A three-helix minibinder against diaminopimelate epimerase

The starting design is a 63-residue minibinder with a short first helix, a loop and two longer helices. It has no well-defined seat on its target, so at the outset none of its side chains can be assigned a partner. The target is diaminopimelate epimerase from Propionispira, and the sequence used may be a single domain of the enzyme. Every structure and every effect on binding described here is predicted by computation, not measured.

Target sequence: MPVLLKKYRILENEYLVYDPQQNDLVLDKAQIQVFCDRHNGLGADGFIIGPVFNGKKINIKMYNADGSVVRKNEQMLEVFSKYIVDEAYMKDQFFMIFTLAGKVTVDLFEIGNELQKISVSDITITDFFARQIREAGRRDIVCAS

Starting binder sequence: MSYAERLKGKPARSYLDSPEDREDFRRAREERRRRFLAKLPRVPKAKRAALLARFQASQRSLQ

A model of the two together, with the target as the first chain:
Amino acid sequence: MPVLLKKYRILENEYLVYDPQQNDLVLDKAQIQVFCDRHNGLGADGFIIGPVFNGKKINIKMYNADGSVVRKNEQMLEVFSKYIVDEAYMKDQFFMIFTLAGKVTVDLFEIGNELQKISVSDITITDFFARQIREAGRRDIVCAS
Amino acid sequence: MSYAERLKGKPARSYLDSPEDREDFRRAREERRRRFLAKLPRVPKAKRAALLARFQASQRSLQ
């Protein structure tokens, strides 16, 4: 089964979005690092997992390229908001996203034009790379750069 | 996958099912209105009526 991601570019930064509603693999820190690696992966400055549903709430999980947790980041929230709109997860132009730093409101009446400036590319992972990602989640050895 | 397929079995306004989240949303919706009305006098006079109508429609859709 293919692994589906989207790469977003906002200003000079790139972010990957991994949607658990479209993918089956639960990712760990090592797998996020492999995705973000510019040499052996897809290349990104950060990694977004979402929407993650906690009951009926839309949650986002955000990570730096090194797999460390990000509690709050405005660019990642804007990228995720564009993803939510493009994939039609919400009908409303004003909605809430839940983060580790608390809930955040998104108001498309105010930021809709800014979201149009974010470019997006679809990414489908090959079976070979998908296997490497799964194997990275089981690795005990940290590779030297 | 189509929009209808993505919404199959998914709540459209999931954060509105909790009493706490409905109250938080109501407060955020009212703050949104106050912020918009505070900015409206800064909009060129010729554009105010159209912008207000668009905002009011957006605000009504939120319930």
């Amino acid at each position: 089964m293919p692994v589906l991601l989207k790469k977003y570019r906002i200003l000079e930064n790139e972010y990957l979005v991994y949607d658990p509603q479209q993918n089956d693999l639960v990712l760990d820190k090592a797998q996020i690092q492999v995705f973000c690696d510019r040499h052996n992966g897809l290349g990104a400055d950060g990694f977004i997992i979402g929407p993650v549903f906690n009951g009926k709430k839309i949650n986002i999980k955000m990570y730096n390229a090194d797999g460390s947790v990000v509690r709050k980041n405005e660019q990642m929230l804007e990228v995720f908001s564009k993803y939510i709109v493009d994939e039609a997860y919400m009908k409303d132009q004003f909605f809430m996203i839940f983060t580790l730093a608390g809930k955040v409101t998104v108001d498309l009446f105010e930021i809709g034009n800014e979201l149009q400036k974010i470019s997006v590319s679809d990414i489908t992972i090959t079976d070979f790379f998908a296997r490497q990602i799964r194997e990275a989640g089981r690795r005990d050895i940290v590779c030297a750069s | 996958m189509s929009y209808a397929e993505r919404l199959k079995g998914k709540p459209a306004r999931s954060y509105l099912d909790s009493p706490e989240d409905r109250e938080d949303f109501r407060r955020a919706r009212e703050e949104r209105r106050r912020r918009f009305l505070a900015k409206l006098p800064r909009v060129p006079k010729a554009k105010r009526a159209a912008l207000l109508a668009r905002f009011q429609a957006s605000q009504r859709s939120l319930q």

Each candidate is made from the best design so far, called the reference, and is compared with it.

The first candidate carries A28→G in the binder's second helix, where the alanine has no contacts we can trust. It ranks worse, and the starting design remains the reference. The variant has no reliable placement either. Glycine tends to loosen a helix, which may account for the loss.

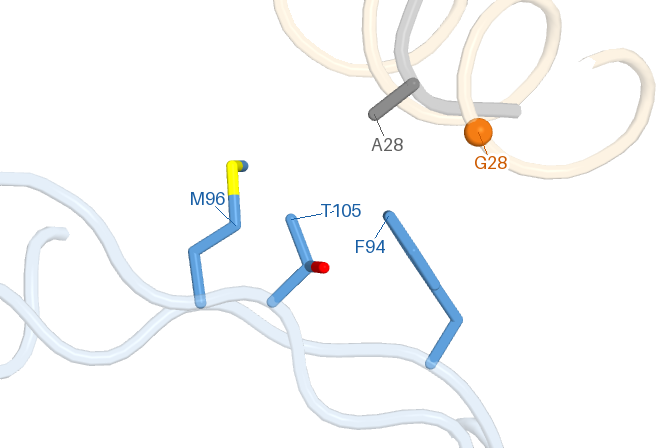
Binder mutation A28→G near target F94, M96 and T105, with the old side chain in gray, the new residue in orange and the target's residues in blue. These views use one predicted model apiece and draw its polar contacts as dashes; the text goes by what most predictions agree on, which may be fewer bonds.

One turn along the same helix, R32→W exchanges a flexible, charged side chain with no established partner for a large aromatic one. Predicted binding is weaker, so the arginine stays. The binder's position is still uncertain, and there are no contacts from which to read a cause.

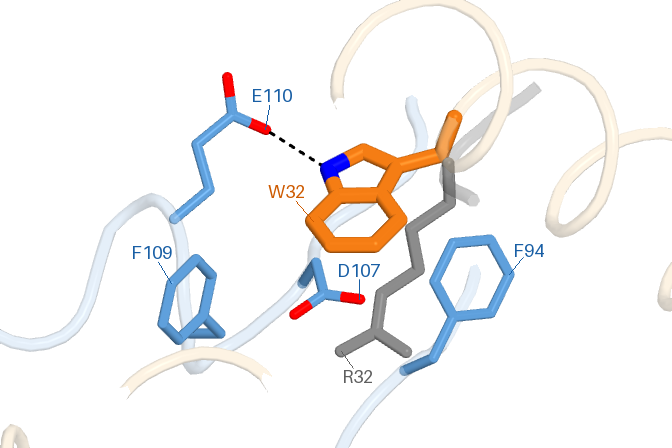
Binder mutation R32→W with target F94, D107, F109 and E110.

In the third helix, R54→L replaces another binder arginine whose neighbours on the target are undefined. This candidate also ranks worse and is dropped. Leucine suits a helix well enough, and with the complex still unsettled the result has no evident structural explanation.

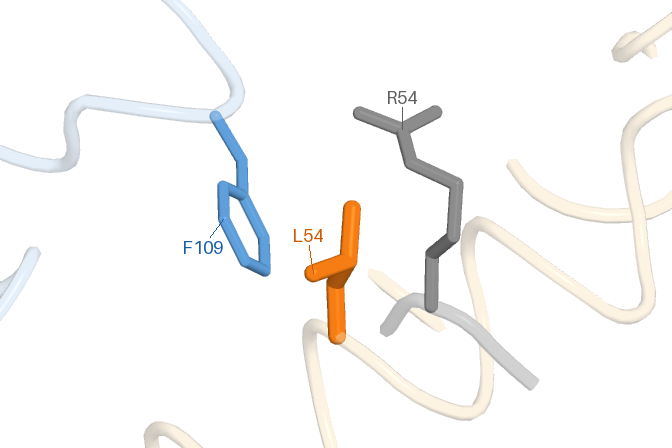
Binder mutation R54→L beside target F109.

The next candidate combines R6→Y in the first helix, S14→A in the loop and E30→K in the second helix, again at positions with no assignable contacts. It ranks better and becomes the reference. The binder now has a defined seat, yet the new residues hardly take part in it: A14 grazes target K56, while Y6 and K30 hold no consistent contact. They may act through the binder's own conformation or charge, but the gain cannot be assigned to any one of them.

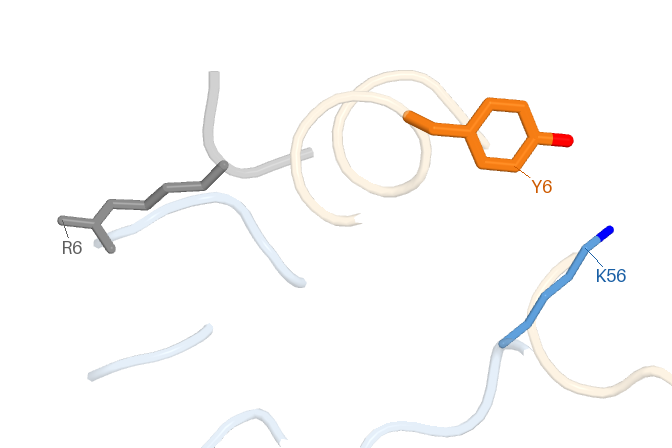
Binder mutation R6→Y near target K56, with the old binder superimposed on the new pose.

E20→V changes a glutamate near the start of the second helix that only brushes target K103. Predicted binding weakens, and the reference is unchanged. The variant no longer docks in a dependable way. The acid may offer useful charge near the lysine despite the light contact, and the branched valine is also a poorer helix former.

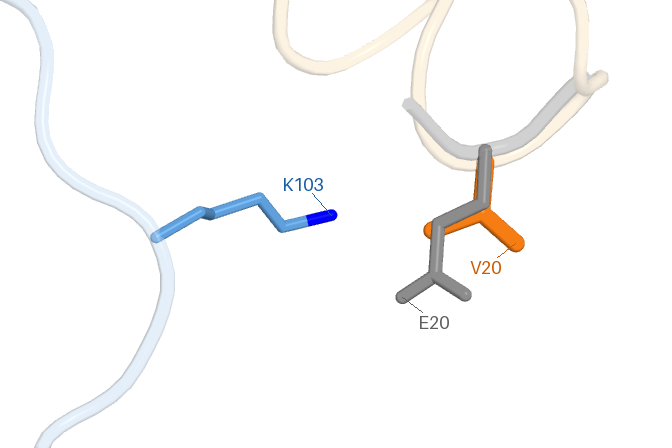
Binder mutation E20→V near target K103, with the variant superimposed on the reference pose.

Binder D24 lies against the same target lysine, K103, and forms a salt bridge with it. D24→R reverses its charge. The candidate ranks worse and is set aside. Its placement becomes uncertain, plausibly because an attractive pair has been replaced by neighbouring positive charges.

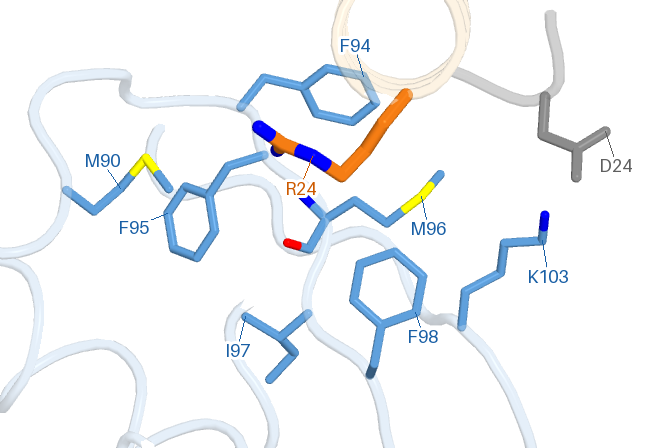
Binder mutation D24→R, overlaid on the reference pose, with target residues including M96, F98 and K103.

Farther along the second helix, F36→I and K39→R come together. In the reference, binder F36 rests on target F109 and binder K39 pairs with target E110. The ranking is essentially unchanged, and neither mutation is kept. I36 still meets F109, R39 preserves the salt bridge, and binder R54 gains a hydrogen bond to the backbone of F109. Each replacement seems to do much the same chemical job as the original.

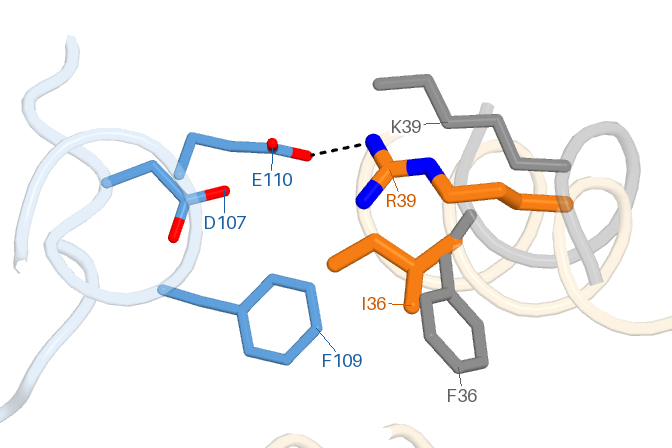
Binder mutations F36→I and K39→R with target D107, F109 and E110.

D24→F puts an aromatic ring in place of the binder aspartate that pairs with target K103. Predicted binding is far weaker, and the aspartate is retained. No trustworthy arrangement of the complex emerges. Phenylalanine cannot make the salt bridge, and its bulk may be hard to accommodate beside the lysine.

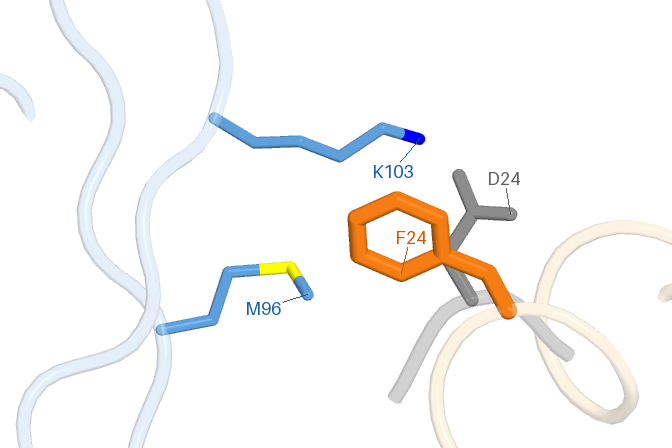
Binder mutation D24→F near target M96 and K103, with the variant placed on the reference pose.

In the first helix, A4→V enlarges a binder residue that has no persistent contact with the target. The candidate ranks about level with the reference and is not adopted. The valine does reach target Y89, but this added hydrophobic contact apparently brings little net benefit.

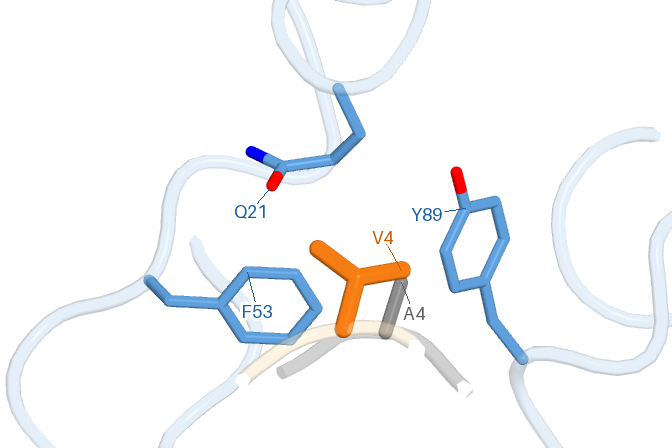
Binder mutation A4→V with target Q21, F53 and Y89.

Binder R29, in the middle of the second helix, leans on the ring of target F94. With R29→M the design ranks far better, and it becomes the reference. Methionine lies against the same ring, offering a flexible nonpolar chain without a charge that needs water around it, which is the likely advantage. Contacts also shift elsewhere. In the first helix, binder Y3, A4 and Y6 now meet target I58, A88 and K56 respectively, while binder S58 leaves target Q93 and F109. Some of the gain may therefore come from a change in how the whole binder sits.

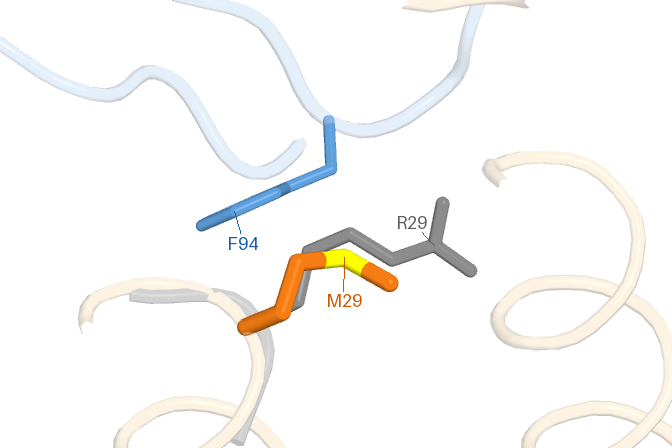
Binder mutation R29→M beside target F94.

E20→N substitutes a shorter, neutral amide for the binder glutamate at the fringe of target K103. It ranks far worse and is discarded. As with valine here, the binder loses its defined position. Both replacements remove a negative charge and both are less favorable in a helix than glutamate, so either effect could contribute. The faint direct contact does not by itself explain so large a loss.

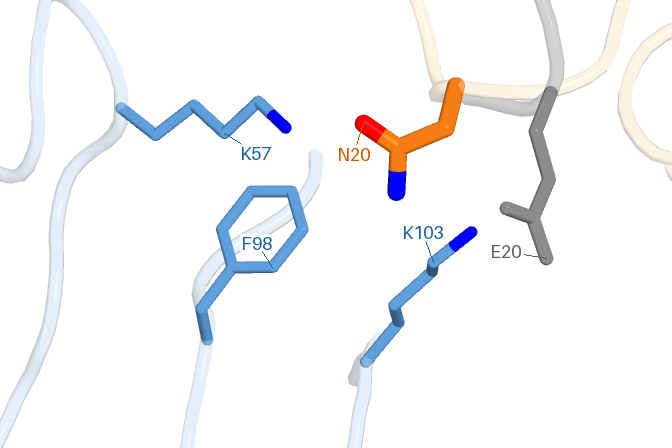
Binder mutation E20→N, superimposed on the reference pose, with target K57, F98 and K103.

In the binder's loop, Y15 lies against target K56 and M90 and hydrogen-bonds to the backbone of target M96. Y15→F removes just its hydroxyl. Predicted binding is stronger, making this the new reference. The hydrogen bond is gone, and the ring now sits among target F53, I58 and M90, a hydrophobic group that probably suits phenylalanine better. The first helix adjusts as well: binder A4 picks up target Q21 and F53, and binder L7 reaches target K56. Meanwhile binder Y3 gives up its contacts with target I58 and Y89 and its hydrogen bond to the backbone of K56.

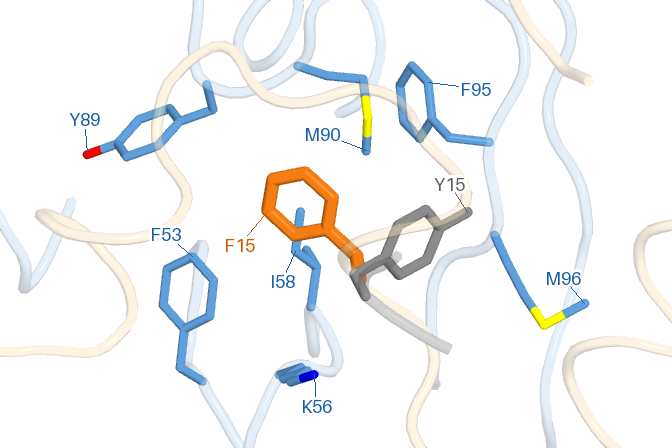
Binder mutation Y15→F among target residues including F53, K56, I58, M90 and M96.

F25→L alters a second-helix residue whose ring spans F94, F95 and M96 on a target strand. The candidate ranks far worse, so the phenylalanine stays. With leucine the binder cannot be placed reliably. Hydrophobic character alone seems insufficient here, and the breadth of the ring may be needed to cover the strand.

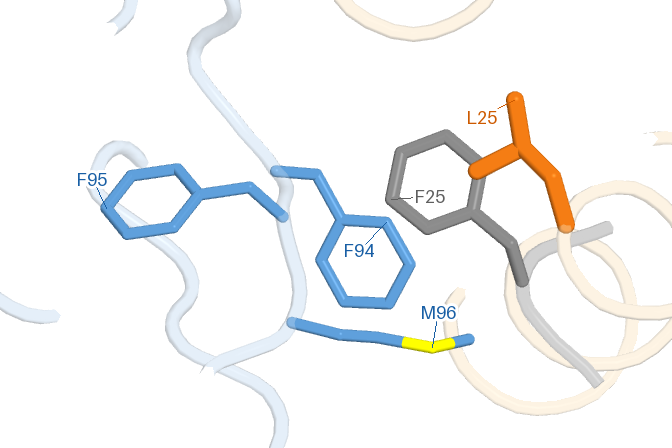
Binder mutation F25→L with target F94, F95 and M96.

Y3→Q and R13→S are introduced together. Binder Y3 contacts target G55 and K56, whereas binder R13, in the loop, has no regular partner. This pair ranks better and is carried forward. Q3 lies against target F53 and G55 and hydrogen-bonds to the backbone of G55, while S13 is no more engaged than the arginine was. Binder A4 trades target Q21 for Y89, the backbone of binder S61 gains a hydrogen bond to target K91, and binder K8 lets go of target E87 and A88. The glutamine's hydrogen bond is a plausible contributor, but its effect cannot be separated from that of the serine.

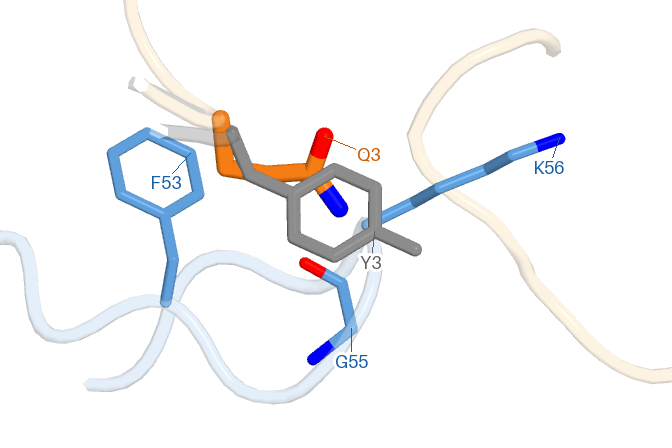
Binder mutation Y3→Q with target F53, G55 and K56.

D24→S places a small, neutral, polar side chain where the binder has a salt bridge to target K103. The result is weaker predicted binding, and the reference stands. Serine still hydrogen-bonds to the lysine, but the charge pairing is lost. Farther away, binder Q3 detaches from target F53 and G55, while binder A4 and K8 recover the contacts they had just lost. Taken with the arginine and phenylalanine variants, this suggests that position 24 needs the negative charge itself.

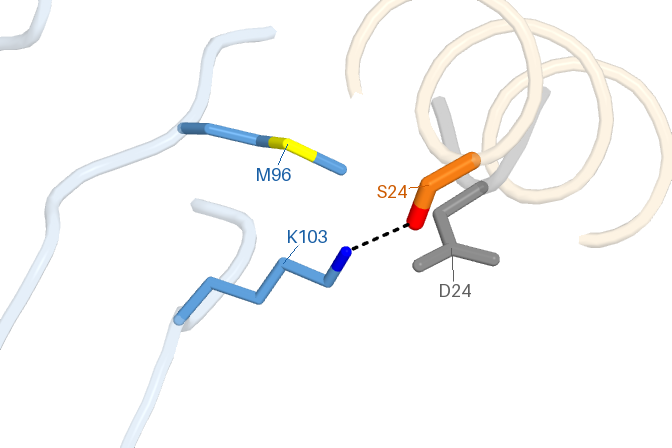
Binder mutation D24→S near target M96 and K103.

Another candidate brings together L7→W, D17→E and D21→R. Binder L7 rests on target F53 and K56. Binder D17 lies against K56, hydrogen-bonds to its backbone and forms a salt bridge with target K57, while binder D21 touches target F98 and pairs with target K103. Predicted binding is far weaker, and none of the mutations is kept. The complex loses its defined geometry. Reversing the charge next to K103 is a natural suspect, although the bulky tryptophan or the longer acid at position 17 could also disturb the fit.

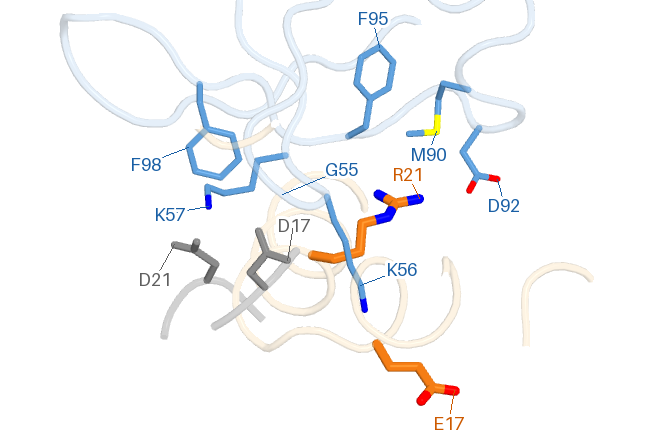
Binder mutations D21→R and D17→E, overlaid on the reference pose, with target residues including K56, K57 and F98.

Binder R54, in the third helix, lies against target F109 in the current reference. R54→Q leaves predicted binding about where it was, and the arginine is retained. Glutamine makes the same contact, so the positive charge appears dispensable. Leucine here ranked worse in the starting design, which might reflect a preference for a long polar side chain or simply the different background.

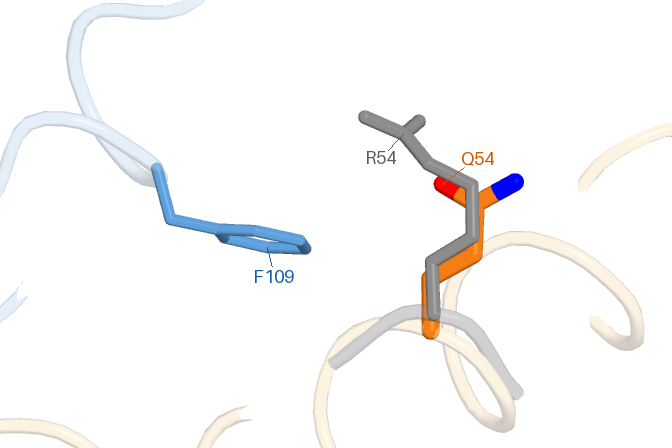
Binder mutation R54→Q beside target F109.

F15→A reduces the binder's loop phenylalanine, which sits among target F53, I58 and M90, to a methyl side chain. It ranks far worse and is not taken up. Alanine loses those contacts and only skims target K56. Binder D21 takes over from D17 in the salt bridge to target K57, and binder K8 meets target A88, while binder Q3 no longer lies against target G55 and binder S61 loses its hydrogen bond to target K91. The likeliest cause is that the hydrophobic patch is left uncovered. Together with the tyrosine comparison, this points to a large, wholly nonpolar side chain at this position.

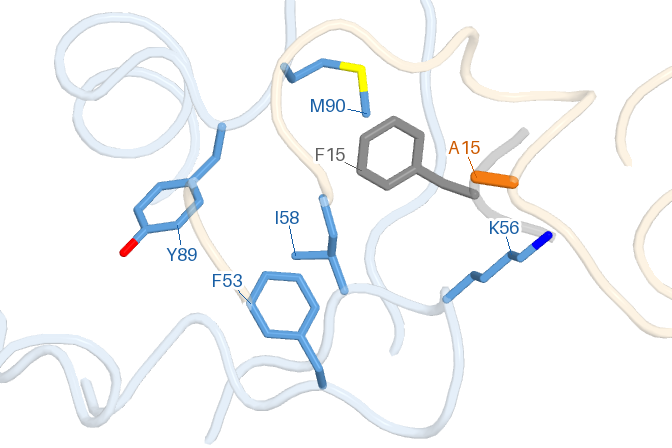
Binder mutation F15→A with target F53, K56, I58, Y89 and M90.

The best design overall is the reference established by Y3→Q and R13→S, which also carries R6→Y, S14→A, Y15→F, R29→M and E30→K. It ranks far better than the starting design, and its predicted interface is well defined.

Final binder sequence: MSQAEYLKGKPASAFLDSPEDREDFRRAMKERRRRFLAKLPRVPKAKRAALLARFQASQRSLQ

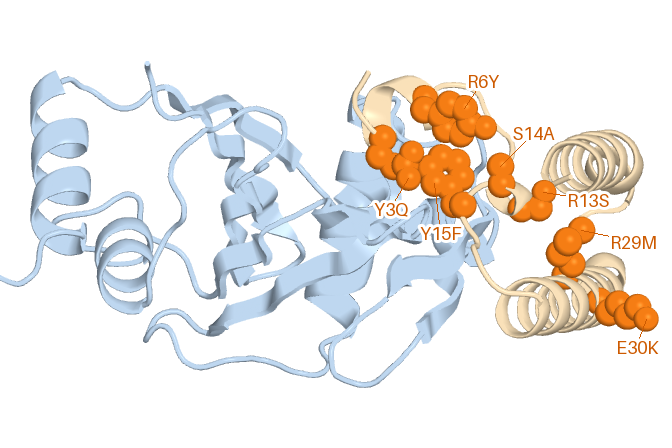
The whole final complex, with the target in pale blue, the binder in pale orange and the side chains that differ from the start as orange spheres.

What the predictions favor against this target is a hydrophobic centre with complementary charges beside it. At binder position 15 they favor phenylalanine over tyrosine or alanine, to cover target F53, I58 and M90. At position 25 they favor phenylalanine over leucine, lying across target F94 to M96, and at position 29 methionine over arginine, against target F94. Next to this centre the target presents lysines, and the preferred binder answers with acids: D24 and D21 pair with target K103, E20 sits close by, and D17 pairs with target K57. The evidence is direct for D24 and E20, whereas D17 and D21 are changed only in combination.

The edges of the modelled interface look more tolerant. On one side, binder F36, L51, R54 and F55 gather around target F109, while binder R32, R35 and K39 meet the acidic patch formed by target D107 and E110. Isoleucine at 36 together with arginine at 39, or glutamine at 54, makes little difference there. On the other side, binder Q3, A4 and L7 lie against target F53, and position 4 accepted either alanine or valine when compared. For stronger predicted binding, avoid shrinking the rings at binder positions 15 and 25, and avoid neutralizing or reversing the acids that face target K103. Glycine at 28, tryptophan at 32 and leucine at 54 are also disfavored, though that evidence comes from a binder that had yet to find a defined seat.